The target is cytidylate kinase from the Asgard group.

Target sequence: MPIIAVSGPHGSGKSTAAKTVSELLNYTYISAGQLFREMAKEKGMTLEEFSKRAESNEEIDRYIDNRTLELAKAENGIIVDAQLGGWILRKVADLIIYITAPLKTRIQRIAERENRAIEEIKKETLMREESERHRYQKLYNIDVSDLSIYDVIINTKKYDAADCVDIVMASVKKITKGEKE

Starting minibinder sequence: NIEEKFLDKLLAVYEKHKGNLKNGKDAEKEIAGVFDELKAEKGKDGKLDKPPAVLVVLKLLKKIANAKTQEEKEAFKAELKKQASKFFNELLQ

The predicted pose of the binder on its target:
């Protein structure tokens, strides 16, 4: 069963595209939060305890890979919507997609959605993304700016949400064509 | 029968735009309006994530418009009915 990882920064349109494609393909949609909660539950830990004990990237990666493969056996297909999803699932995913947009575009989208001032959102977004980059490097040795692992990269400044869905759908169908003739 | 009205309104968007659905922007706005009307009528905050639901409906309307046979058209209409029922329940639950 196909495993599709969709990653990208806040305000890129990533979640809308991932959810839409999952509905159209009748695939299971999994968010980062859901995946982490399931991992913590299986370890008998709270999400907070699990987060504090996540010192070994290899053990976490192996656990995530195994859990995702188990879900794929029970499901038609899986789309994982997670900022680190491409990196964590790079050895088991059939397709790894990055959905992005220029920072200015993402800030404008977030400000409009939340009905907040652009300067407030810009400051908040820059702080959030710098904190996330630092944490991912420290905890997982992952440089989120390194896009070399992605099979497909989509810039949603020009390609709106409907276009992005079409590109993702075509990509998934291309990699599954030989299996479902 | 509010659920049937919801489906009928979505199909009305198809009928209005079937010759021009390749662009899709006007149809997308009207689909979003149908969801907003349903939400306003019931006055509930449902669990529906509206942007992907609107795009699912839009893509199904495009499939109906591009169907090569009546059999395909009816199959895509049946899928639209199934998805509309799902979104209806999510919006009002």
């Amino acid at each position: 069963m196909p495993i599709i990882a969709v990653s990208g920064p806040h305000g890129s349109g990533k979640s809308t595209a991932a959810k839409t494609v999952s509905e159209l393909l009748n695939y299971t949609y999994i968010s980062a939060g859901q995946l982490f909660r399931e991992m913590a539950k299986e370890k008998g830990m709270t999400l907070e305890e699990f987060s504090k004990r996540a010192e070994s990237n290899e053990e976490i990666d192996r656990y995530i890979d195994n859990r995702t493969l188990e879900l794929a056996k029970a499901e038609n297909g899986i789309i994982v919507d997670a900022q680190l999803g491409g990196w964590i699932l790079r050895k088991v995913a059939d397709l790894i997609i990055y959905i992005t947009a220029p920072l200015k575009t993402r800030i404008q989208r977030i400000a409009e959605r939340e009905n907040r001032a652009i300067e407030e959102i810009k400051k908040e977004t820059l702080m959030r993304e710098e904190s996330e980059r630092h944490r991912y490097q420290k905890l997982y040795n992952i440089d989120v700016s390194d896009l070399s692992i992605y099979d497909v990269i989509i810039n949603t400044k020009k390609y709106d949400a409907a276009d992005c869905v079409d590109i993702v759908m075509a990509s998934v169908k291309k990699i599954t064509k030989g299996e479902k003739e | 029968n509010i659920e049937e009205k919801f489906l009928d309104k979505l199909l009305a968007v198809y009928e209005k735009h079937k010759g021009n659905l390749k662009n899709g922007k006007d149809a997308e706005k009207e689909i979003a309006g149908v969801f907003d009307e349903l939400k306003a009528e019931k006055g509930k905050d449902g669990k529906l994530d509206k942007p992907p639901a609107v795009l699912v409906v839009l893509k199904l309307l495009k499939k109906i418009a591009n169907a090569k046979t009546q059999e395909e058209k009816e199959a895509f209409k049946a899928e639209l009915k199934k998805q509309a029922s799902k979104f209806f329940n999510e919006l009002l639950q």

All structures and binding outcomes described here were computed, and none was measured.

The first mutant, D49S/V56I, was predicted to weaken binding greatly relative to the starting design. Binder Asp49, in a loop, had formed a salt bridge with target Lys19, while Val56 in helix 3 had rested against target Thr20, Glu23 and Leu24. Serine removed the charge and isoleucine added bulk, but the mutant could not be placed reliably on the target, and either edit may have been responsible.

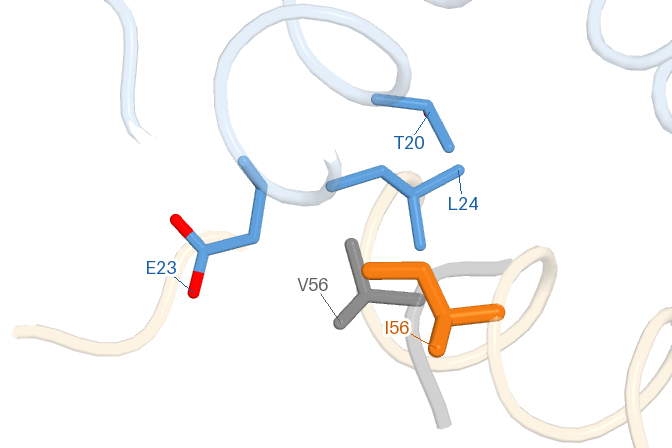
V56I beside target Thr20, Glu23 and Leu24, with the old side chain in gray, the new one in orange and target residues in blue. In every panel, a dashed line is a polar contact in that particular model; some don't hold up in repeat predictions, and the text doesn't count them.

P52Q also sharply weakened predicted binding. Pro52, in binder helix 3, had nestled against target Thr16, Lys19 and Thr20. No dependable pose emerged with glutamine, whose flexible, polar side chain was probably a poor substitute for the compact ring.

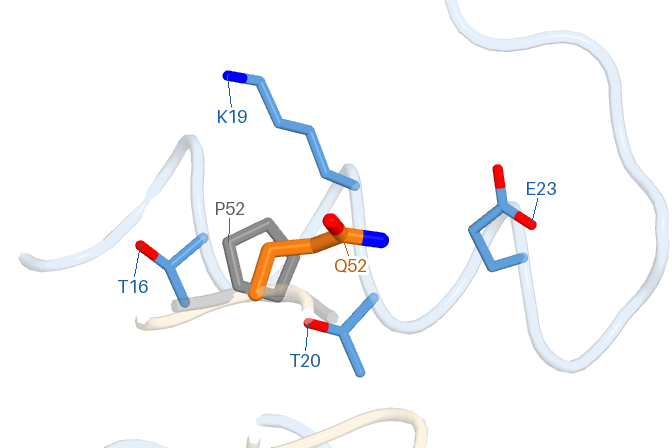
P52Q with target Thr16, Lys19, Thr20 and Glu23.

For L55F/K59R, both in helix 3, the prediction was much weaker binding. Binder Leu55 had fitted against target Thr20, Ala161 and Ala162. Binder Lys59 had touched target Leu24 and Ala162, hydrogen-bonded to the latter's backbone and paired with Asp166. Larger side chains may have crowded this surface, though the mutant's placement was uncertain and neither edit was tested alone.

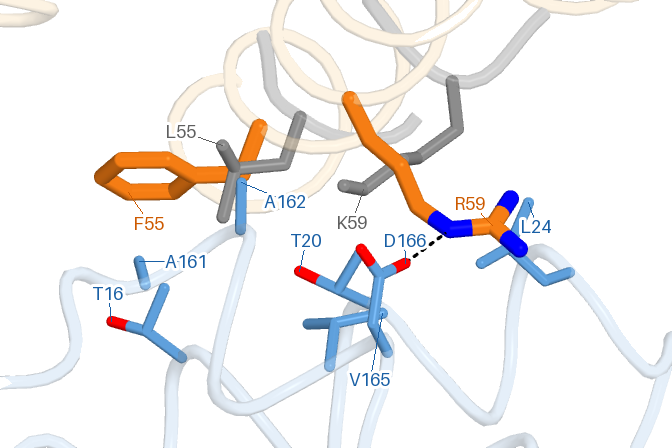
L55F/K59R among target Thr16, Thr20, Leu24, Ala161, Ala162, Val165 and Asp166.

V54I/K59Y was predicted to weaken binding severely. It enlarged binder Val54, a helix 3 residue without lasting target contact, and removed the charge that had paired with target Asp166. With no trustworthy pose, this mutant alone could not show which edit mattered.

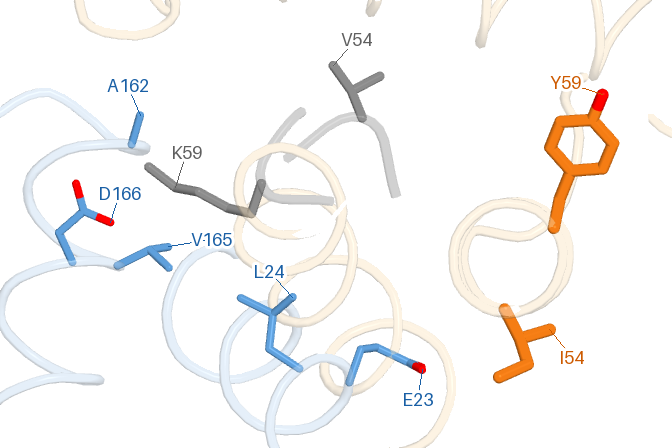
V54I/K59Y laid onto the earlier design's pose, with target Glu23, Leu24, Ala162, Val165 and Asp166.

P52L produced a large drop in predicted binding. Leucine kept the position facing target Thr16, Lys19 and Thr20 nonpolar, yet like glutamine it gave no settled complex. This suggested that proline's shape or backbone rigidity counted for more than hydrophobicity alone.

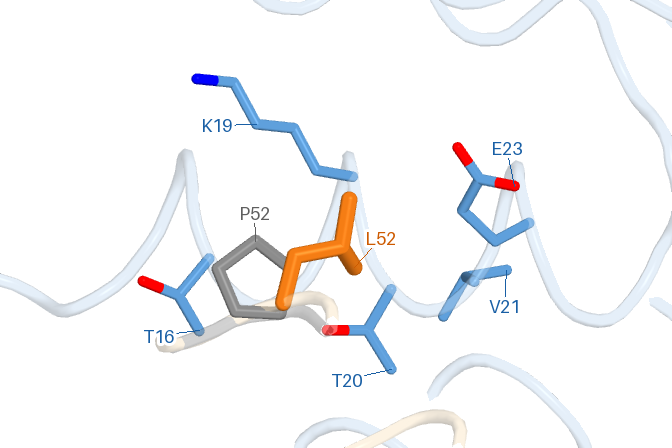
P52L superimposed on the earlier design's pose, with target Thr16, Lys19, Thr20, Val21 and Glu23.

V56L was expected to weaken binding greatly, so the starting design remained the current lead. Leucine reaches farther than valine and may have fitted poorly against target Thr20, Glu23 and Leu24, although its contacts could not be established.

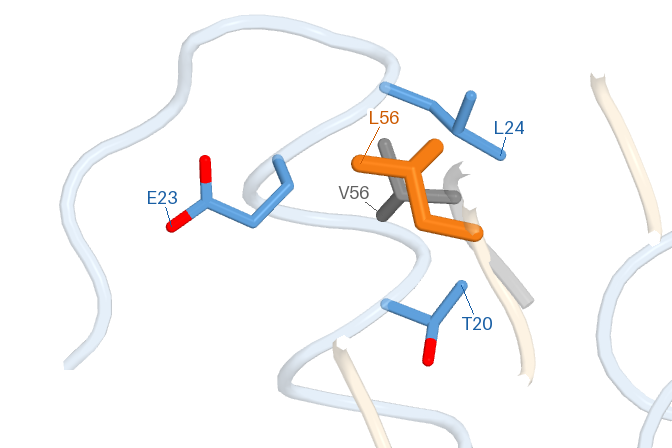
V56L facing target Thr20, Glu23 and Leu24.

K59Y on its own was predicted to strengthen binding and became the current lead. Tyrosine gave up lysine's salt bridge and backbone hydrogen bond but lay across target Leu24, Val165, Asp166 and Met169, a largely nonpolar patch that plausibly suited a broad ring. Binder Leu58 and Lys62 now reached target Ala162, and Lys62 paired with target Asp160, while binder Pro52 lost target Thr20. The earlier V54I/K59Y result therefore pointed to V54I, at least in combination with tyrosine.

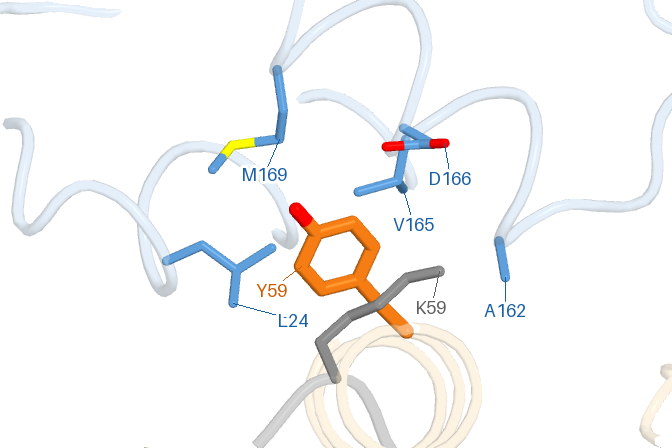
K59Y with target Leu24, Ala162, Val165, Asp166 and Met169.

Y59D weakened predicted binding relative to this new lead. Aspartate retained packing only with target Leu24 and brought a negative charge near target Asp166, a likely source of repulsion. The binder shifted, pressing Pro52 against target Thr16 and Thr20 but losing the contacts that Leu58 and Lys62 had just gained.

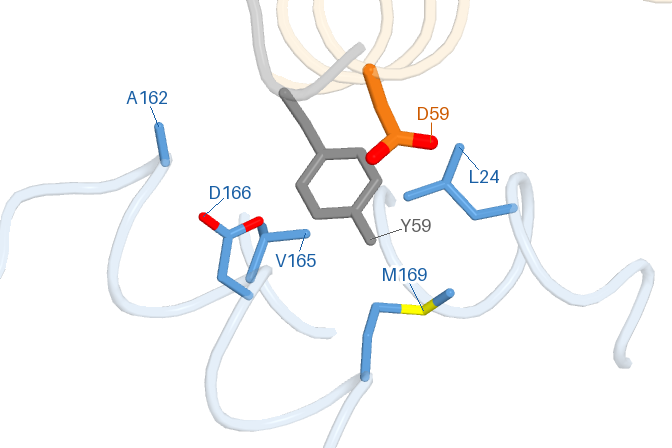
Y59D with target Leu24, Ala162, Val165, Asp166 and Met169.

G24A left predicted binding essentially unchanged and was not kept. At this position in binder helix 2, glycine and alanine alike only grazed target Asp160, so the extra methyl group apparently had little to offer.

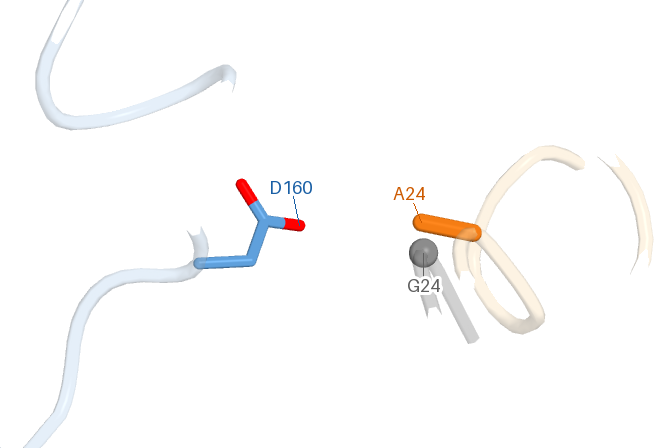
G24A near target Asp160.

Q83R, in binder helix 4, strengthened predicted binding and joined K59Y in the current lead. Glutamine had hydrogen-bonded to the backbone of target Glu23. Arginine preserved that bond, added a salt bridge to the same residue, and engaged target Leu24 through packing and a backbone hydrogen bond. Its long, positively charged side chain seemed well matched to an acid flanked by backbone carbonyls. Binder Phe87 also settled against target Glu23.

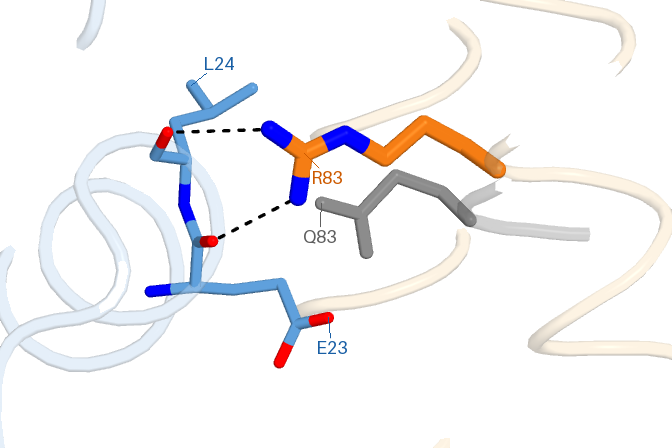
Q83R beside target Glu23 and Leu24.

N23M/L58F was predicted to weaken binding substantially. Binder Asn23, in a loop, had brushed target Asp160, whereas methionine found no steady partner. In helix 3, Phe58 met target Ala162 as leucine had, but binder Tyr59 lost target Met169. The added ring may have disturbed its neighbor, although the effects of the two edits could not be separated.

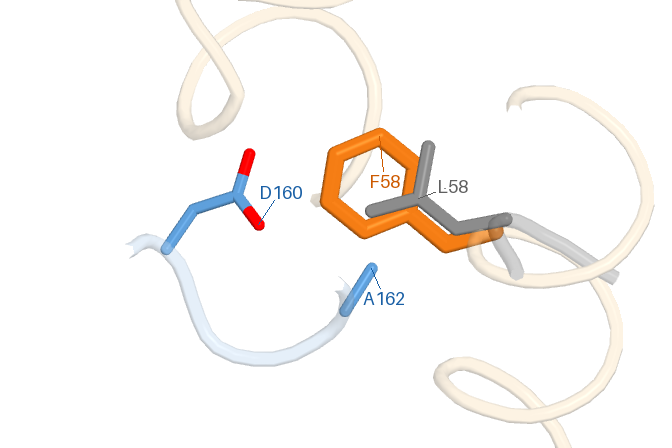
L58F with target Asp160 and Ala162.

With D49Y, modelled binding became far weaker. Tyrosine could not reproduce the binder loop's salt bridge to target Lys19, and no reliable pose was found. Together with D49S/V56I, this suggested that the negative charge mattered.

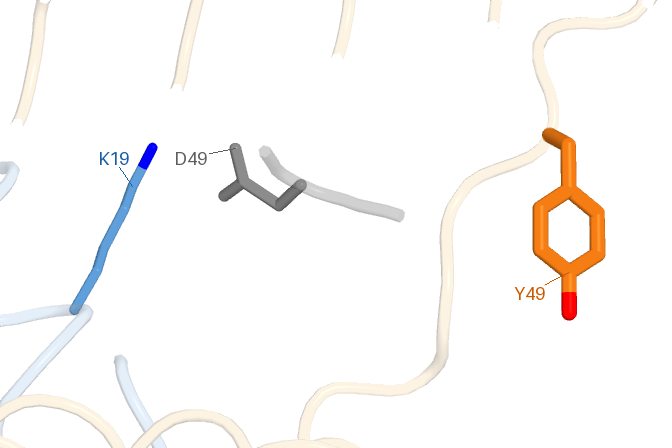
D49Y laid onto the earlier design's pose, near target Lys19.

Y59L was computed to weaken binding greatly. Leucine touched target Ala162 and Val165 but lacked tyrosine's contacts with Leu24, Asp166 and Met169. Binder Leu58 and Lys62 also left target Ala162, and the salt bridge to target Asp160 disappeared. Nonpolar character without the ring's reach appeared insufficient.

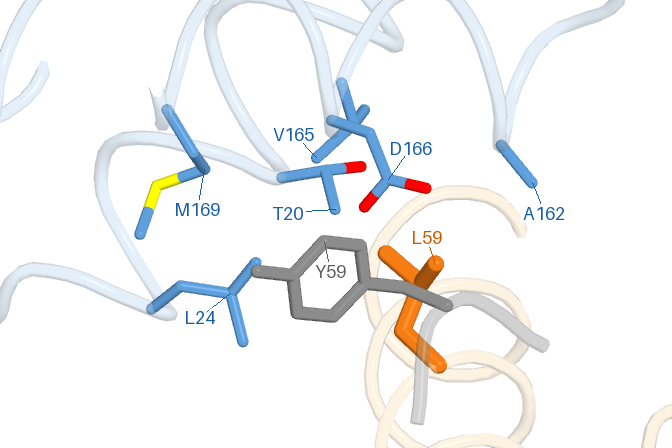
Y59L among target Thr20, Leu24, Ala162, Val165, Asp166 and Met169.

F87Y made no appreciable difference to predicted binding and was set aside. In binder helix 4, tyrosine only skimmed target Glu23, where phenylalanine had packed. Binder Val56 gained target Thr20 and binder Lys62 paired with target Asp166, but binder Leu58 and Tyr59 lost packing, and Lys63 approached the like-charged target Lys173. These changes may have cancelled out.

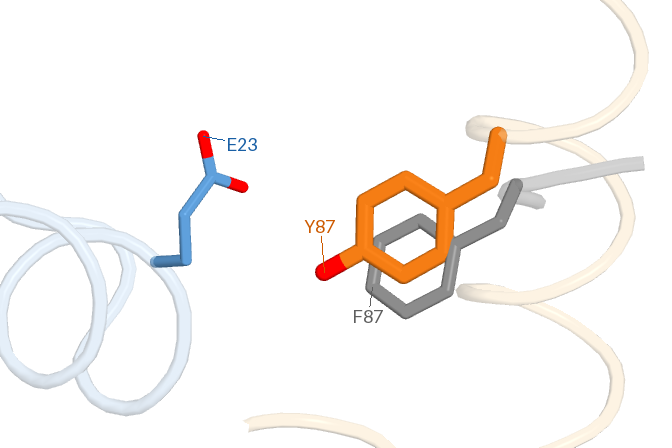
F87Y beside target Glu23.

Y59M was predicted to weaken binding. Methionine reached target Leu24, Ala162 and Val165 but missed Asp166 and Met169. Binder Pro52 and Val56 gained some packing, while Leu58 and Lys62 lost the same contacts as with Y59L. Both methionine and aspartate retained target Leu24, perhaps explaining why they cost less than leucine.

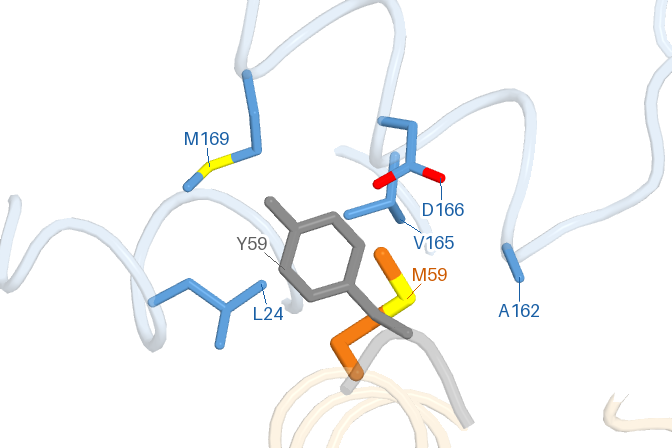
Y59M with target Leu24, Ala162, Val165, Asp166 and Met169.

K62M sharply weakened computed binding. In the current lead, this helix 3 lysine had formed salt bridges with target Asp160 and Asp163 and leaned on Ala162. Methionine, similarly long but neutral, yielded no dependable pose, suggesting that this acidic stretch called for a positive charge.

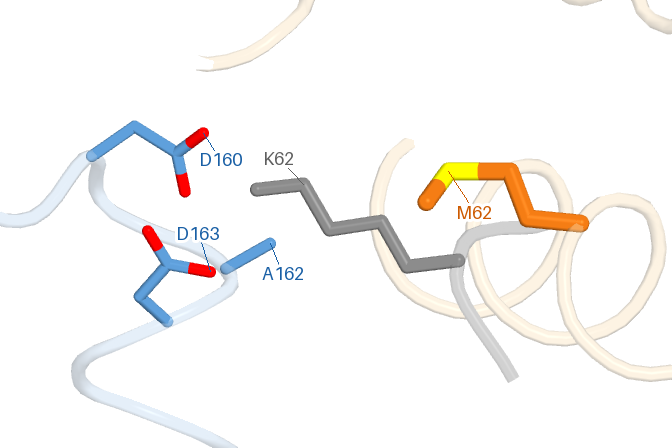
K62M superimposed on the earlier design's pose, with target Asp160, Ala162 and Asp163.

F6Y/L60E was predicted to strengthen binding, and both edits entered the current lead. Binder position 6, in helix 1, had no persistent target contact before or after. In helix 3, Glu60 just brushed target Leu24, where leucine had made no steady contact. Binder Val56 gained target Thr20 and binder Lys62 paired with target Asp166, while binder Leu58 lost target Ala162 and binder Tyr59 lost target Val165 and Asp166. Similar rearrangements had accompanied the neutral F87Y, so the contacts did not explain the gain, and neither edit could be credited alone.

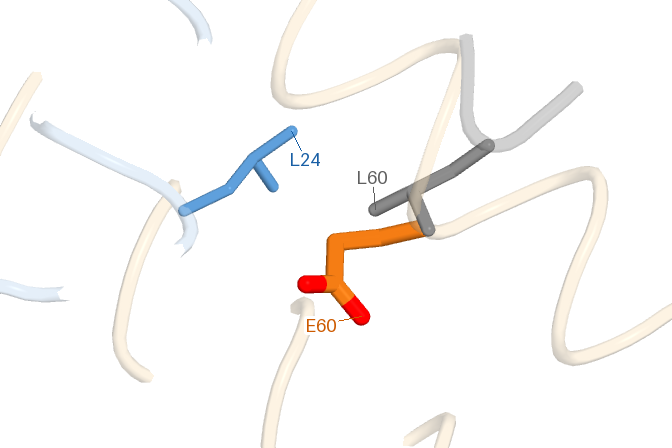
L60E near target Leu24.

V56L, now made in the updated lead, was again predicted to weaken binding greatly. Leucine still met target Thr20, Glu23 and Leu24, but contacts elsewhere gave way: binder Tyr59 with target Met169, binder Lys62 with target Asp166, and binder Arg83 with the backbone of target Leu24. The longer side chain may have acted as a wedge between the two surfaces.

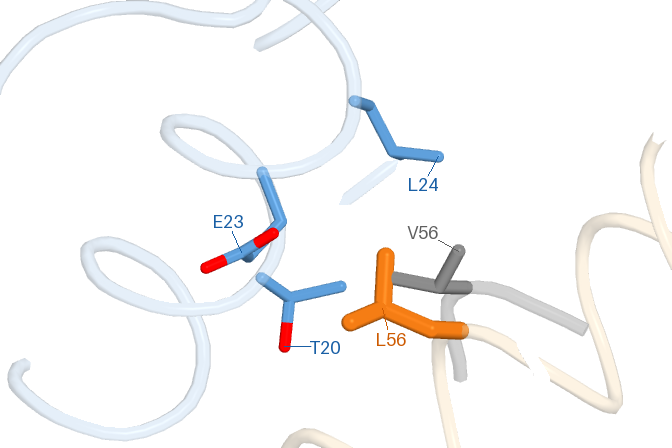
V56L against target Thr20, Glu23 and Leu24.

The best design overall carried F6Y/K59Y/L60E/Q83R. Its interface was modelled with confidence, and it was predicted to bind far more strongly than the starting design.

Final sequence: NIEEKYLDKLLAVYEKHKGNLKNGKDAEKEIAGVFDELKAEKGKDGKLDKPPAVLVVLYELKKIANAKTQEEKEAFKAELKKRASKFFNELLQ

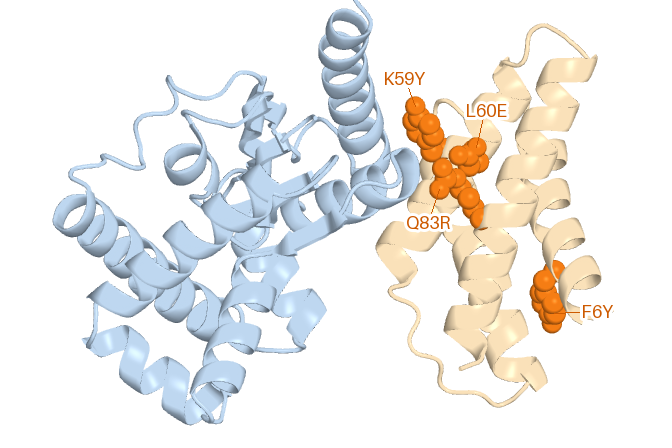
The whole final complex, with the target in pale blue, the binder in pale orange and side chains that differ from the start as orange spheres.

Against this target, the predictions favored a closely fitted binder helix 3. Pro52, Leu55 and Val56 supplied modestly sized nonpolar side chains around target Thr20, extending to Lys19, Glu23, Leu24, Ala161 and Ala162. Binder position 59 did best with tyrosine, which in the final model spanned target Leu24 and Met169 and hydrogen-bonded to Lys173.

Around this core, the predictions favored complementary charges and hydrogen bonds: binder Asp49 opposite target Lys19, binder Lys62 opposite target Asp166, binder Lys86 opposite target Glu23, and binder Arg83 reaching the backbone of target Glu23 and Leu24. Binder Tyr6 and Glu60 were supported only as a pair. The changes to avoid in the binder were replacing Pro52, lengthening Val56, removing the charge at position 49 or 62, and exchanging Tyr59 for an acidic or aliphatic residue. Extra bulk at positions 54, 55 and 58 also looked unfavorable, though that evidence came only from paired edits.